# Editing a minibinder against a DUF1579 domain-containing protein

The target is a DUF1579 domain-containing protein from Microbacterium.

Target sequence: MAPDQRYASLLGDWSGDEELFATAWTAAGSARGALTVEPGPDGILLDYVEMQDAGHLIAHGVVCAAGFWWFDSYGFVPETPGTAVWEGDELVLDRRSARGRTIMRLRRDGERLAIELDTAAPPDAEPAPLMRGTYTRQGG

Starting binder sequence: GIPTLVIDIPEALFAGGPEKRRARLKDIISSLEQQIKALEETEDDEIQVVNKVSGSPPEPNPVFVSKKNLDALKEFLELAKQRLAQ

Backbone model:
């Protein structure tokens, strides 16, 4: 099965400023994010770094036909693989564990990549904003 | 009390772009291995995990990881290793 052609719009090395909202995991504030999106066998591979004064995150994601896997330095433990769904030109990546749920939305907007994270704790609560970022392509 | 596992994250992994992708994935794999080992060794039902960037204070807000999740952690470890081999 050929991968969705819309994944091509997300490929690249991206970085940008992020607005952080207060949650169970982070304080409100700002950060700098970097996201590398590369082709995978039937989707994309994600490599994400976020840096702020109060904390740091590294993560690796796998998006494929079978689902969405996320591995991060915080040690989230999923109960099942997450899901990846296109809503128009926006990729919606939804992952959950017993402790919480995070929804990542990726959308190409011209020369920029919009990234939004919402989170809920416990996972069946109403999601609330975690992060909003607008990234530009990193040099080269 | 509940045992605490402190996981050191090399500061260098937060610098640079895609050239560090494999190193960051290796670090995540190491974290999963440490968590599994700590869970298998403890008499408690869970551990606390605290991340620490080298040379900095530990990150706030520990994450609790339960023995109930051992099979899932091991499956995740195998998937991450498969990604690293590619």
């Amino acid at each position: 099965m050929a991968p969705d052609q819309r994944y091509a719009s997300l490929l690249g090395d991206w970085s940008g400023d992020e607005e952080l909202f207060a949650t169970a995991w982070t304080a409100a504030g700002s950060a700098r994010g970097a996201l590398t999106v590369e082709p995978g066998p039937d989707g994309i591979l994600l490599d994400y770094v976020e840096m702020q004064d109060a904390g740091h995150l590294i993560a690796h994601g796998v998006v494929c036909a079978a689902g969405f896997w996320w591995f991060d330095s915080y040690g989230f433990v999923p109960e099942t693989p997450g899901t990846a769904v296109w809503e128009g030109d926006e990729l919606v990546l939804d992952r959950r564990s017993a402790r919480g749920r995070t929804i990542m939305r990726l959308r190409r907007d011209g020369e920029r990549l919009a990234i939004e994270l919402d989170t809920a704790a416990p996972p069946d609560a109403e999601p609330a904003p975690l992060m909003r970022g607008t990234y530009t392509r990193q040099g080269g | 009390g509940i045992p605490t596992l402190v996981i050191d994250i090399p500061e260098a992994l937060f610098a640079g772009g895609p050239e560090k992708r494999r190193a960051r994935l290796k670090d995540i794999i190491s974290s999963l291995e440490q968590q599994i080992k700590a869970l298998e060794e403890t008499e408690d039902d869970e551990i606390q995990v605290v991340n620490k960037v080298s040379g900095s204070p530990p990150e706030p807000n520990p994450v609790f990881v339960s023995k109930k999740n051992l099979d899932a952690l091991k499956e995740f470890l195998e998937l991450a290793k498969q990604r690293l081999a590619q």

All structures and binding effects here are computed estimates, and it would take experiments to confirm them.

## P60E and N69E

Q: What happens when the starting binder takes glutamates at loop position 60 and at position 69 in helix 3?

A: Predicted binding is stronger, and this variant becomes the working design. The starting binder cannot be placed reliably on the target, but this one can, with its E69 forming a salt bridge to target R99. Binder E60 makes no lasting contact. The charge pair is the likelier explanation, although the edits come together and removing a proline could also matter.

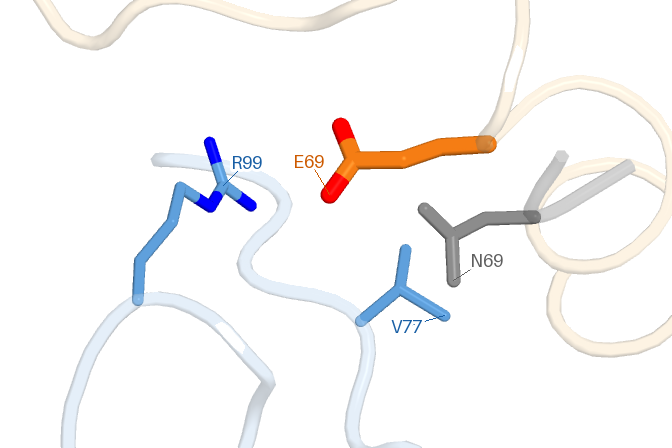
N69E with target V77 and R99, showing the old side chain in gray, the new one in orange and target residues in blue. Here and below, any dashes link polar atoms that lie close in one sampled model; the description keeps to bonds found in a majority of the models.

## L25V and L32E

Q: Suppose two leucines in binder helix 2 become a valine and a glutamate. What follows?

A: Computed binding goes down sharply, and both leucines stay. Binder L25 rests against target H60 and L32 grazes target G75, whereas the variant has no dependable placement. Valine is shorter and less suited to a helix, and glutamate brings a charge that is costly to bury. Either edit could be responsible.

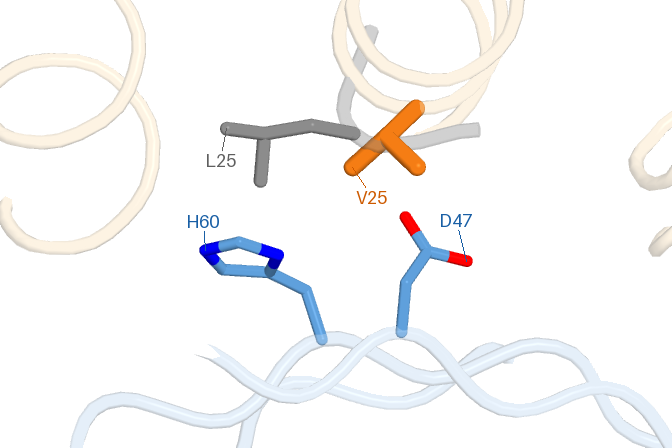
L25V, overlaid on the earlier pose, with target D47 and H60.

## A72P

Q: What does proline do in place of binder A72, in helix 3?

A: It is expected to hurt badly, so alanine is retained. A72 only brushes target V77, yet with proline no convincing complex emerges. The likely cause lies in the backbone: proline lacks the amide hydrogen that a helix uses for hydrogen bonding, and it may distort the helix carrying binder E69.

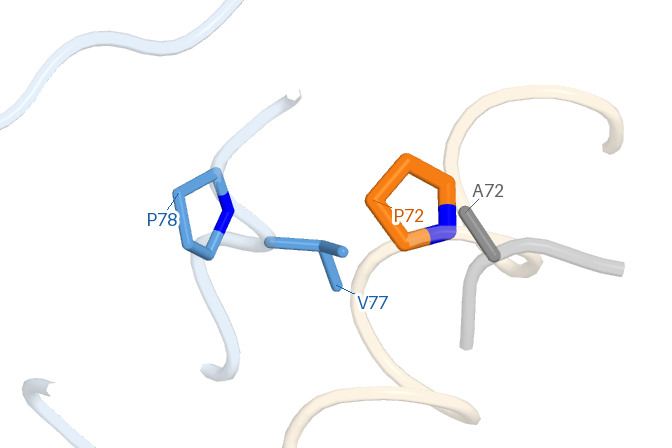
A72P, overlaid on the earlier pose, with target V77 and P78.

## L32Y

Q: How does tyrosine compare with leucine at position 32 of binder helix 2?

A: Computed binding goes up, and L32Y joins the working design. Where leucine just reaches target G75, tyrosine lies against it and forms a hydrogen bond to the backbone of target D72. Binder E59 also gains contact with target H56. Glycine leaves the nearby backbone exposed, which plausibly suits a flat ring with a polar tip.

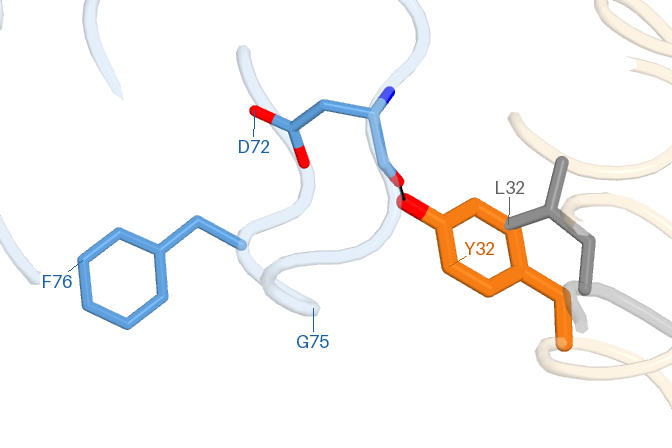
L32Y with target D72, G75 and F76.

## I28Q and L79Y

Q: What if binder I28 in helix 2 becomes glutamine while L79 in helix 3 becomes tyrosine?

A: Predicted binding is far weaker, and neither edit is kept. Binder I28 sits against target I58, F71 and D72, and binder L79 against target F71 and T80. The variant has no well-defined bound position. A polar amide and a larger ring could each disturb the hydrophobic packing around target F71, and this pair cannot separate their effects.

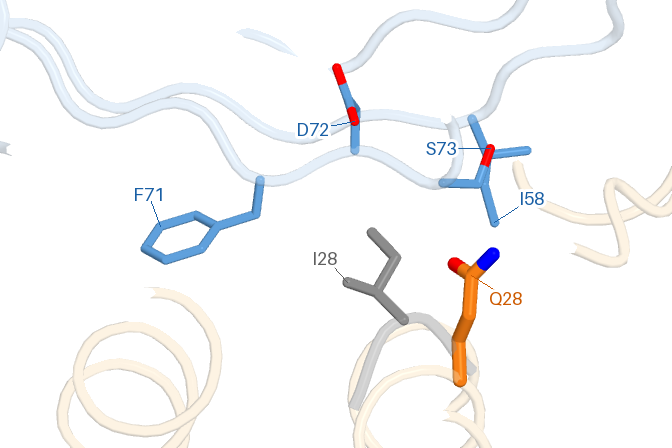
I28Q, overlaid on the earlier pose, with target I58, F71, D72 and S73.

## F64N

Q: Binder strand 3 carries a phenylalanine at position 64. What is the effect of asparagine there?

A: Computed binding is essentially unchanged, and the working design stays as it is. Both side chains make only glancing contact with target R99, which suggests that the aromatic ring contributes little to the interface.

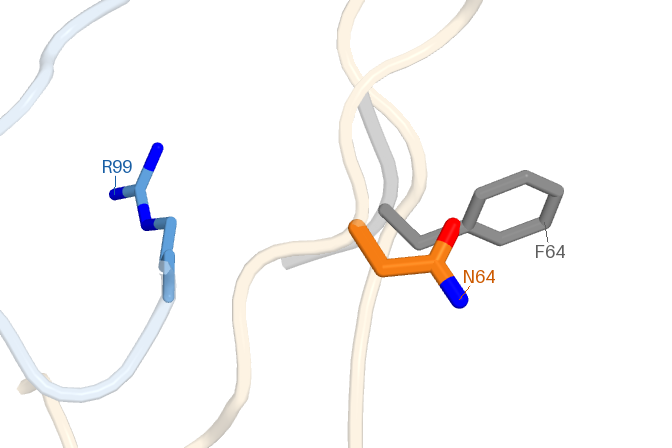
F64N with target R99.

## A80L

Q: What comes of enlarging binder A80, in helix 3, to leucine?

A: Computed binding goes down a long way, so the edit is dropped. Alanine fits directly against target F71, while the leucine variant cannot be positioned with any certainty. Leucine is usually a good partner for an aromatic ring, but this gap may have room for little more than a methyl group.

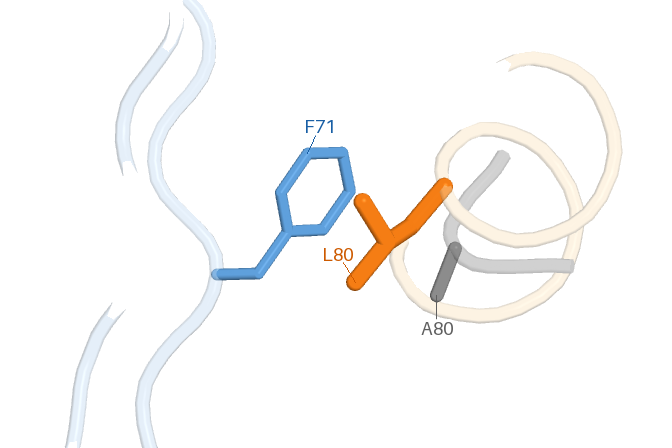
A80L, overlaid on the earlier pose, with target F71.

## R24Y

Q: How does the binder respond when R24 in helix 2 becomes tyrosine?

A: The edit is expected to hurt greatly, and arginine stays. R24 lies along target V49 and I58, a reminder that arginine offers a long hydrocarbon stem as well as a charge. With tyrosine, the bound arrangement becomes uncertain. A rigid ring may be unable to follow the same path across these residues.

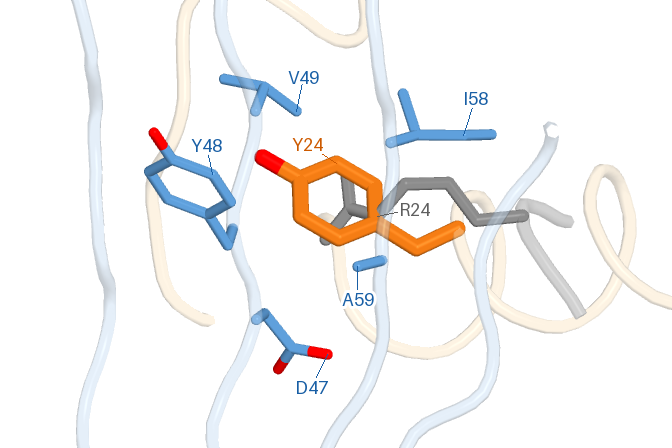
R24Y with target D47, Y48, V49, I58 and A59.

## N51T

Q: In binder strand 2, N51 gives way to threonine, another small polar residue. What is the result?

A: Predicted binding is much weaker, and asparagine is kept. N51 forms a hydrogen bond to the backbone of target S73, and the threonine variant has no trustworthy placement. Such bonds depend on distance and direction, so threonine's shorter, branched side chain probably cannot stand in for the amide.

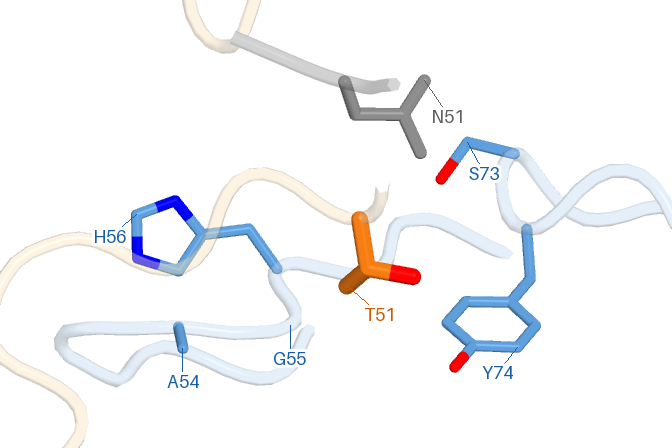
N51T, overlaid on the earlier pose, with target H56, S73 and Y74 among the residues drawn.

## P18H

Q: What happens when histidine replaces P18 in a binder loop?

A: Computed binding goes down steeply, so proline remains. P18 touches target T36 and E38, but histidine keeps only the T36 contact. Elsewhere, binder E59 loses touch with target H56. Proline's rigidity may hold this loop in a shape that matches the target strand.

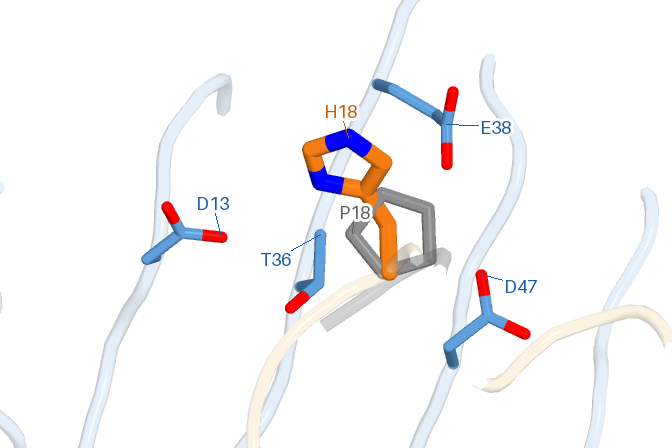
P18H with target D13, T36, E38 and D47.

## D27T

Q: What about threonine in place of D27, in binder helix 2?

A: This edit is expected to help, and it is carried forward. Both residues lean on target I58, so the contacts alone do not explain the gain. One reasonable inference is that an uncharged side chain with a methyl group makes a better neighbor for isoleucine than a carboxylate does.

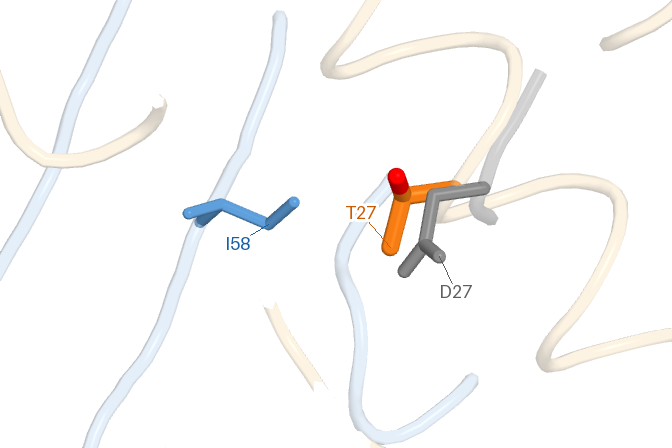
D27T with target I58.

## V49A

Q: Binder V49 lies in strand 2. What follows from trimming it to alanine?

A: Predicted binding is weaker, and valine stays. Its light touch on target Y74 disappears with alanine. Further away, binder G17 loses its backbone hydrogen bond to target T36, and binder P18 and E59 lose contact with target E38 and G55, respectively. In exchange, binder Y32 bonds to the backbone of target F76, and binder R83 meets target L45. Such scattered changes suggest that valine helps set how the whole binder sits.

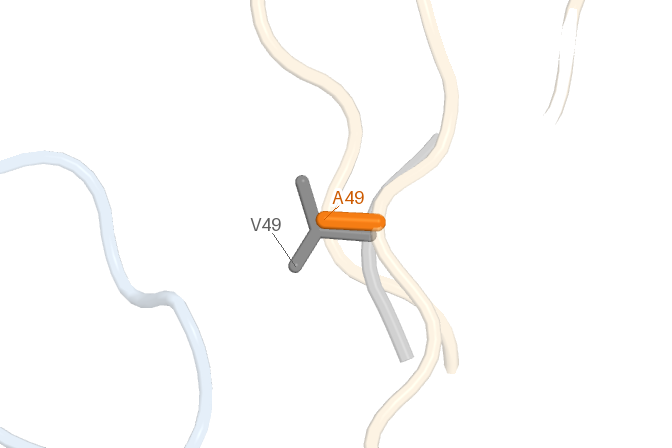
V49A, with the earlier binder overlaid on the variant's pose.

## R24K

Q: Lysine and arginine are both positively charged. How does lysine fare at position 24 of binder helix 2?

A: Computed binding goes down, so the working design keeps R24. Lysine still touches target I58 but loses target V49, while binder R83 gains contact with target L45. The penalty is smaller than with tyrosine. A long, flexible, positive side chain seems to do part of the job, with arginine's broad tip perhaps supplying the rest.

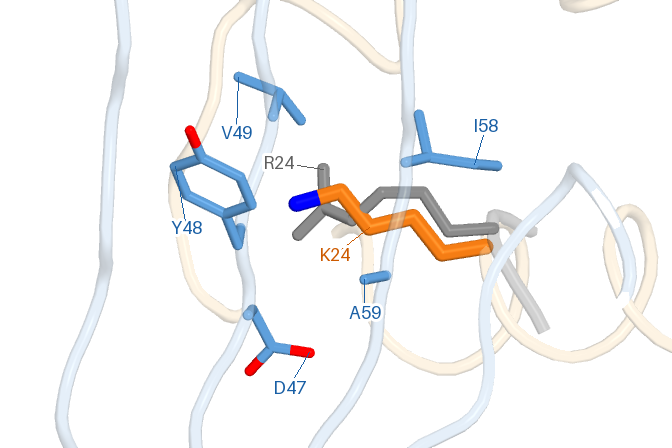
R24K with target D47, Y48, V49, I58 and A59.

## A80M

Q: What does methionine, an unbranched hydrophobic residue, do at position 80 of binder helix 3?

A: It is expected to hurt severely and is not adopted. Alanine's close fit against target F71 gives way to a complex that cannot be modelled with confidence. Since flexible methionine fares like branched leucine, size is probably the problem.

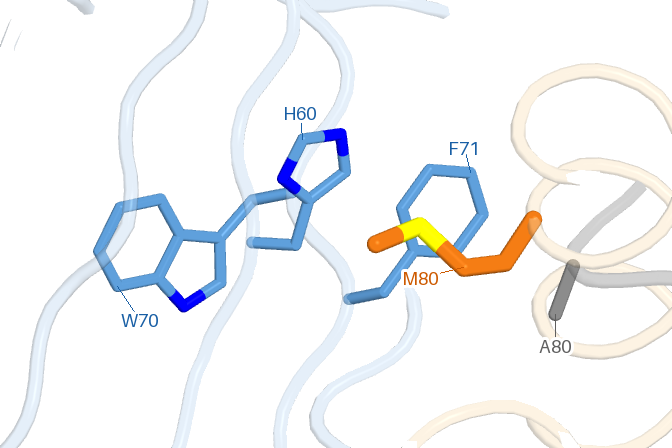
A80M, overlaid on the earlier pose, with target H60, W70 and F71.

## F64N with T27 in place

Q: The working design now includes D27T. What does F64N in binder strand 3 do in this setting?

A: Predicted binding is stronger, and the edit enters the working design. A backbone hydrogen bond between binder F64 and target R99 is replaced by a faint contact from N64, so the gain seems to arise elsewhere. Binder S31 now presses against target S73, and binder Y32 lies against target F76 and bonds to its backbone. The contacts do not show how position 64 causes this, but an edit's predicted effect can evidently depend on the rest of the sequence.

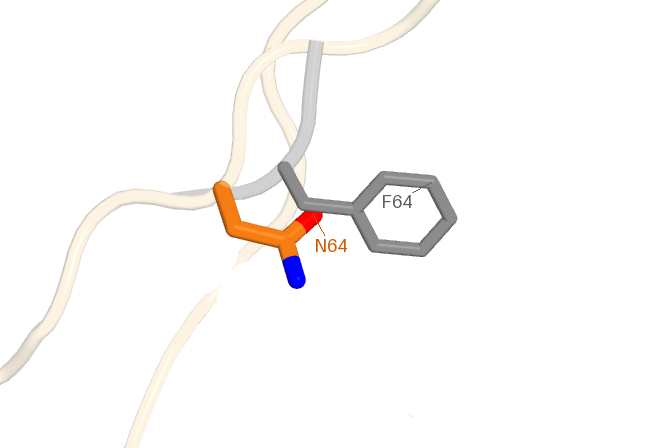
Close-up of F64N on the binder.

## L25Y

Q: What changes if L25 in binder helix 2 becomes tyrosine?

A: Computed binding holds about level, and leucine is retained. Tyrosine preserves the contact with target H60, reaches target D47, and forms hydrogen bonds to both. Binder N51 and E59 gain bonds to the backbone of target H56, and binder L84 meets target H60. However, binder P18, R21 and E69 lose their packing against target T36, D47 and V77, respectively. The gains and losses appear to cancel.

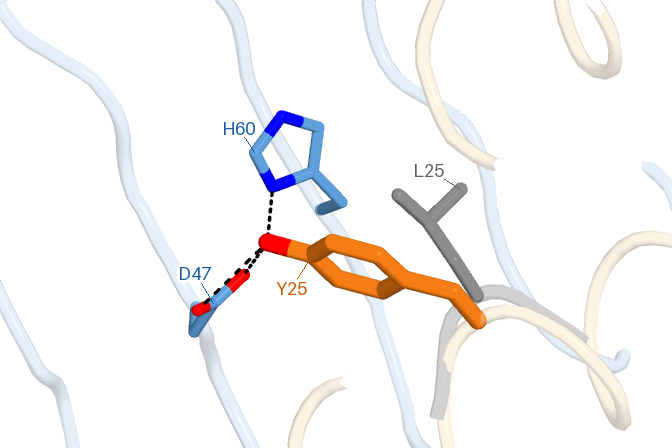
L25Y with target D47 and H60.

## I7N

Q: How does the binder fare with asparagine in place of I7, in strand 1?

A: Predicted binding is far weaker, so isoleucine stays. I7 only skims target S73, yet the variant has no reliable bound position. So slight a contact hardly explains the loss. Isoleucine may instead support the binder's own hydrophobic core, where a polar amide would fit poorly.

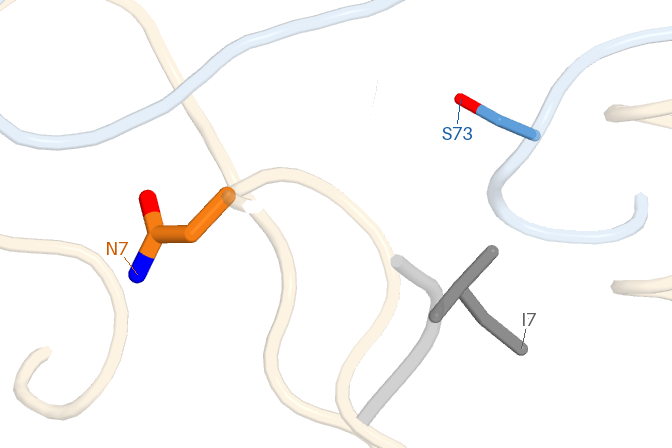
I7N, overlaid on the earlier pose, with target S73.

## R24H

Q: What does histidine bring to position 24 of binder helix 2?

A: Computed binding goes down markedly, and R24 is kept. In the working design, arginine touches target I58. Histidine does too, adding contact with target D47 and a hydrogen bond to the backbone of target A59. Binder N51 and E59 also bond to the backbone of target H56, and binder V63 meets target F76. But binder G17 and P18 let go of target T36, and binder R21 loses its salt bridge with target D47. The shorter ring may gain its local contacts at the cost of these neighboring anchors.

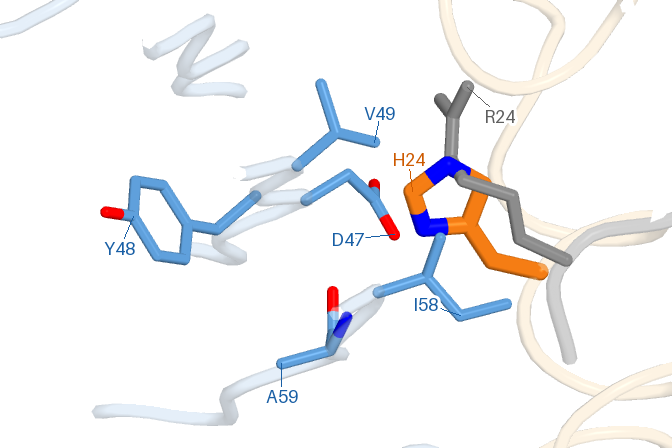
R24H with target D47, Y48, V49, I58 and A59.

## I28M

Q: And if I28 in binder helix 2 is exchanged for methionine?

A: The exchange is expected to hurt a great deal, so isoleucine remains. Both residues touch target I58, A59, F71 and D72, and the differences lie elsewhere. Binder S31 loses its packing against target S73, and binder Y32 gives up its packing and hydrogen bond with target F76, bonding to the backbone of target D72 instead. Binder F14 gains contact with target L57. Isoleucine's compact, branched shape may seat the helix more precisely, though these shifts only partly explain so large a loss.

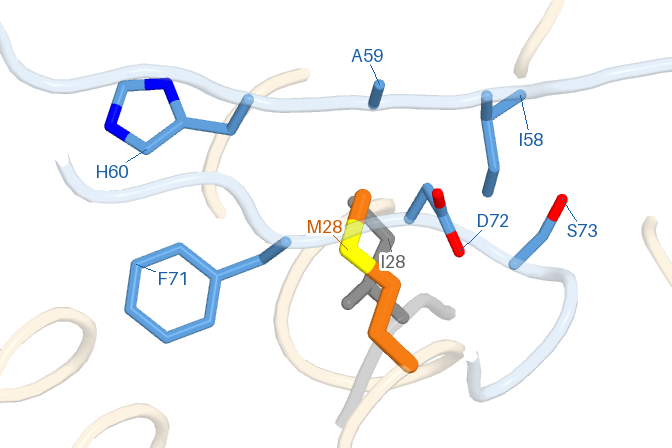
I28M with target I58, A59, H60, F71, D72 and S73.

## D27T, L32Y, P60E, F64N and N69E together

The best design of the series carries these five edits. Its predicted binding is far stronger than that of the starting binder, and its interface is modelled with confidence.

Final binder sequence: GIPTLVIDIPEALFAGGPEKRRARLKTIISSYEQQIKALEETEDDEIQVVNKVSGSPPEENPVNVSKKELDALKEFLELAKQRLAQ

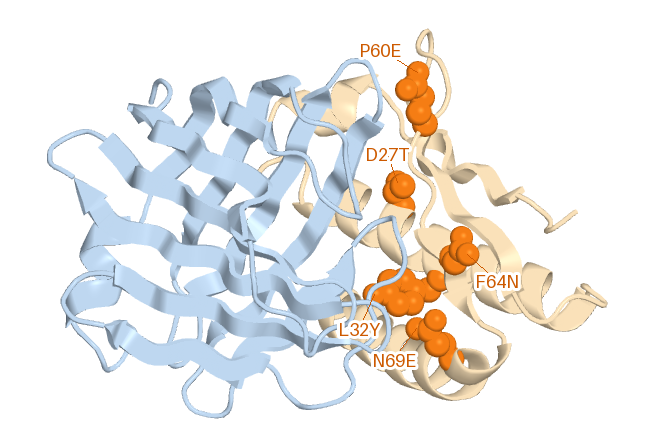
The whole final complex, with the target in pale blue, the binder in pale orange and side chains that differ from the start as orange spheres.

Q: What does this target want from a binder?

A: The predictions favor closely fitted hydrophobic packing around target I58 and F71. Binder I9, F14, R24, T27 and I28 gather around target I58, with arginine preferred at 24, threonine over aspartate at 27, and isoleucine over methionine at 28. From helix 3, binder F76, L79, A80 and R83 cover target F71, and position 80 does best when small.

Around this center, they favor side chains that can form hydrogen bonds to the backbone of the target loop from S73 to F76, as binder S31, Y32, Q35 and N51 do. Complementary charges flank it: binder R21 pairs with target E38 and D47, and binder E69 with target R99. The binder's G17 and P18 hold a loop against target T36, while asparagine at binder position 64 is favored over phenylalanine only once T27 is present.

Within the binder, the predictions argue against bulk at 80, rings or lysine at 24, proline at 72, histidine at 18 and threonine at 51. They also favor leaving I7 and V49 intact, however little of the target these residues touch. New contacts are not enough to raise predicted binding when the same edit loosens others across the interface.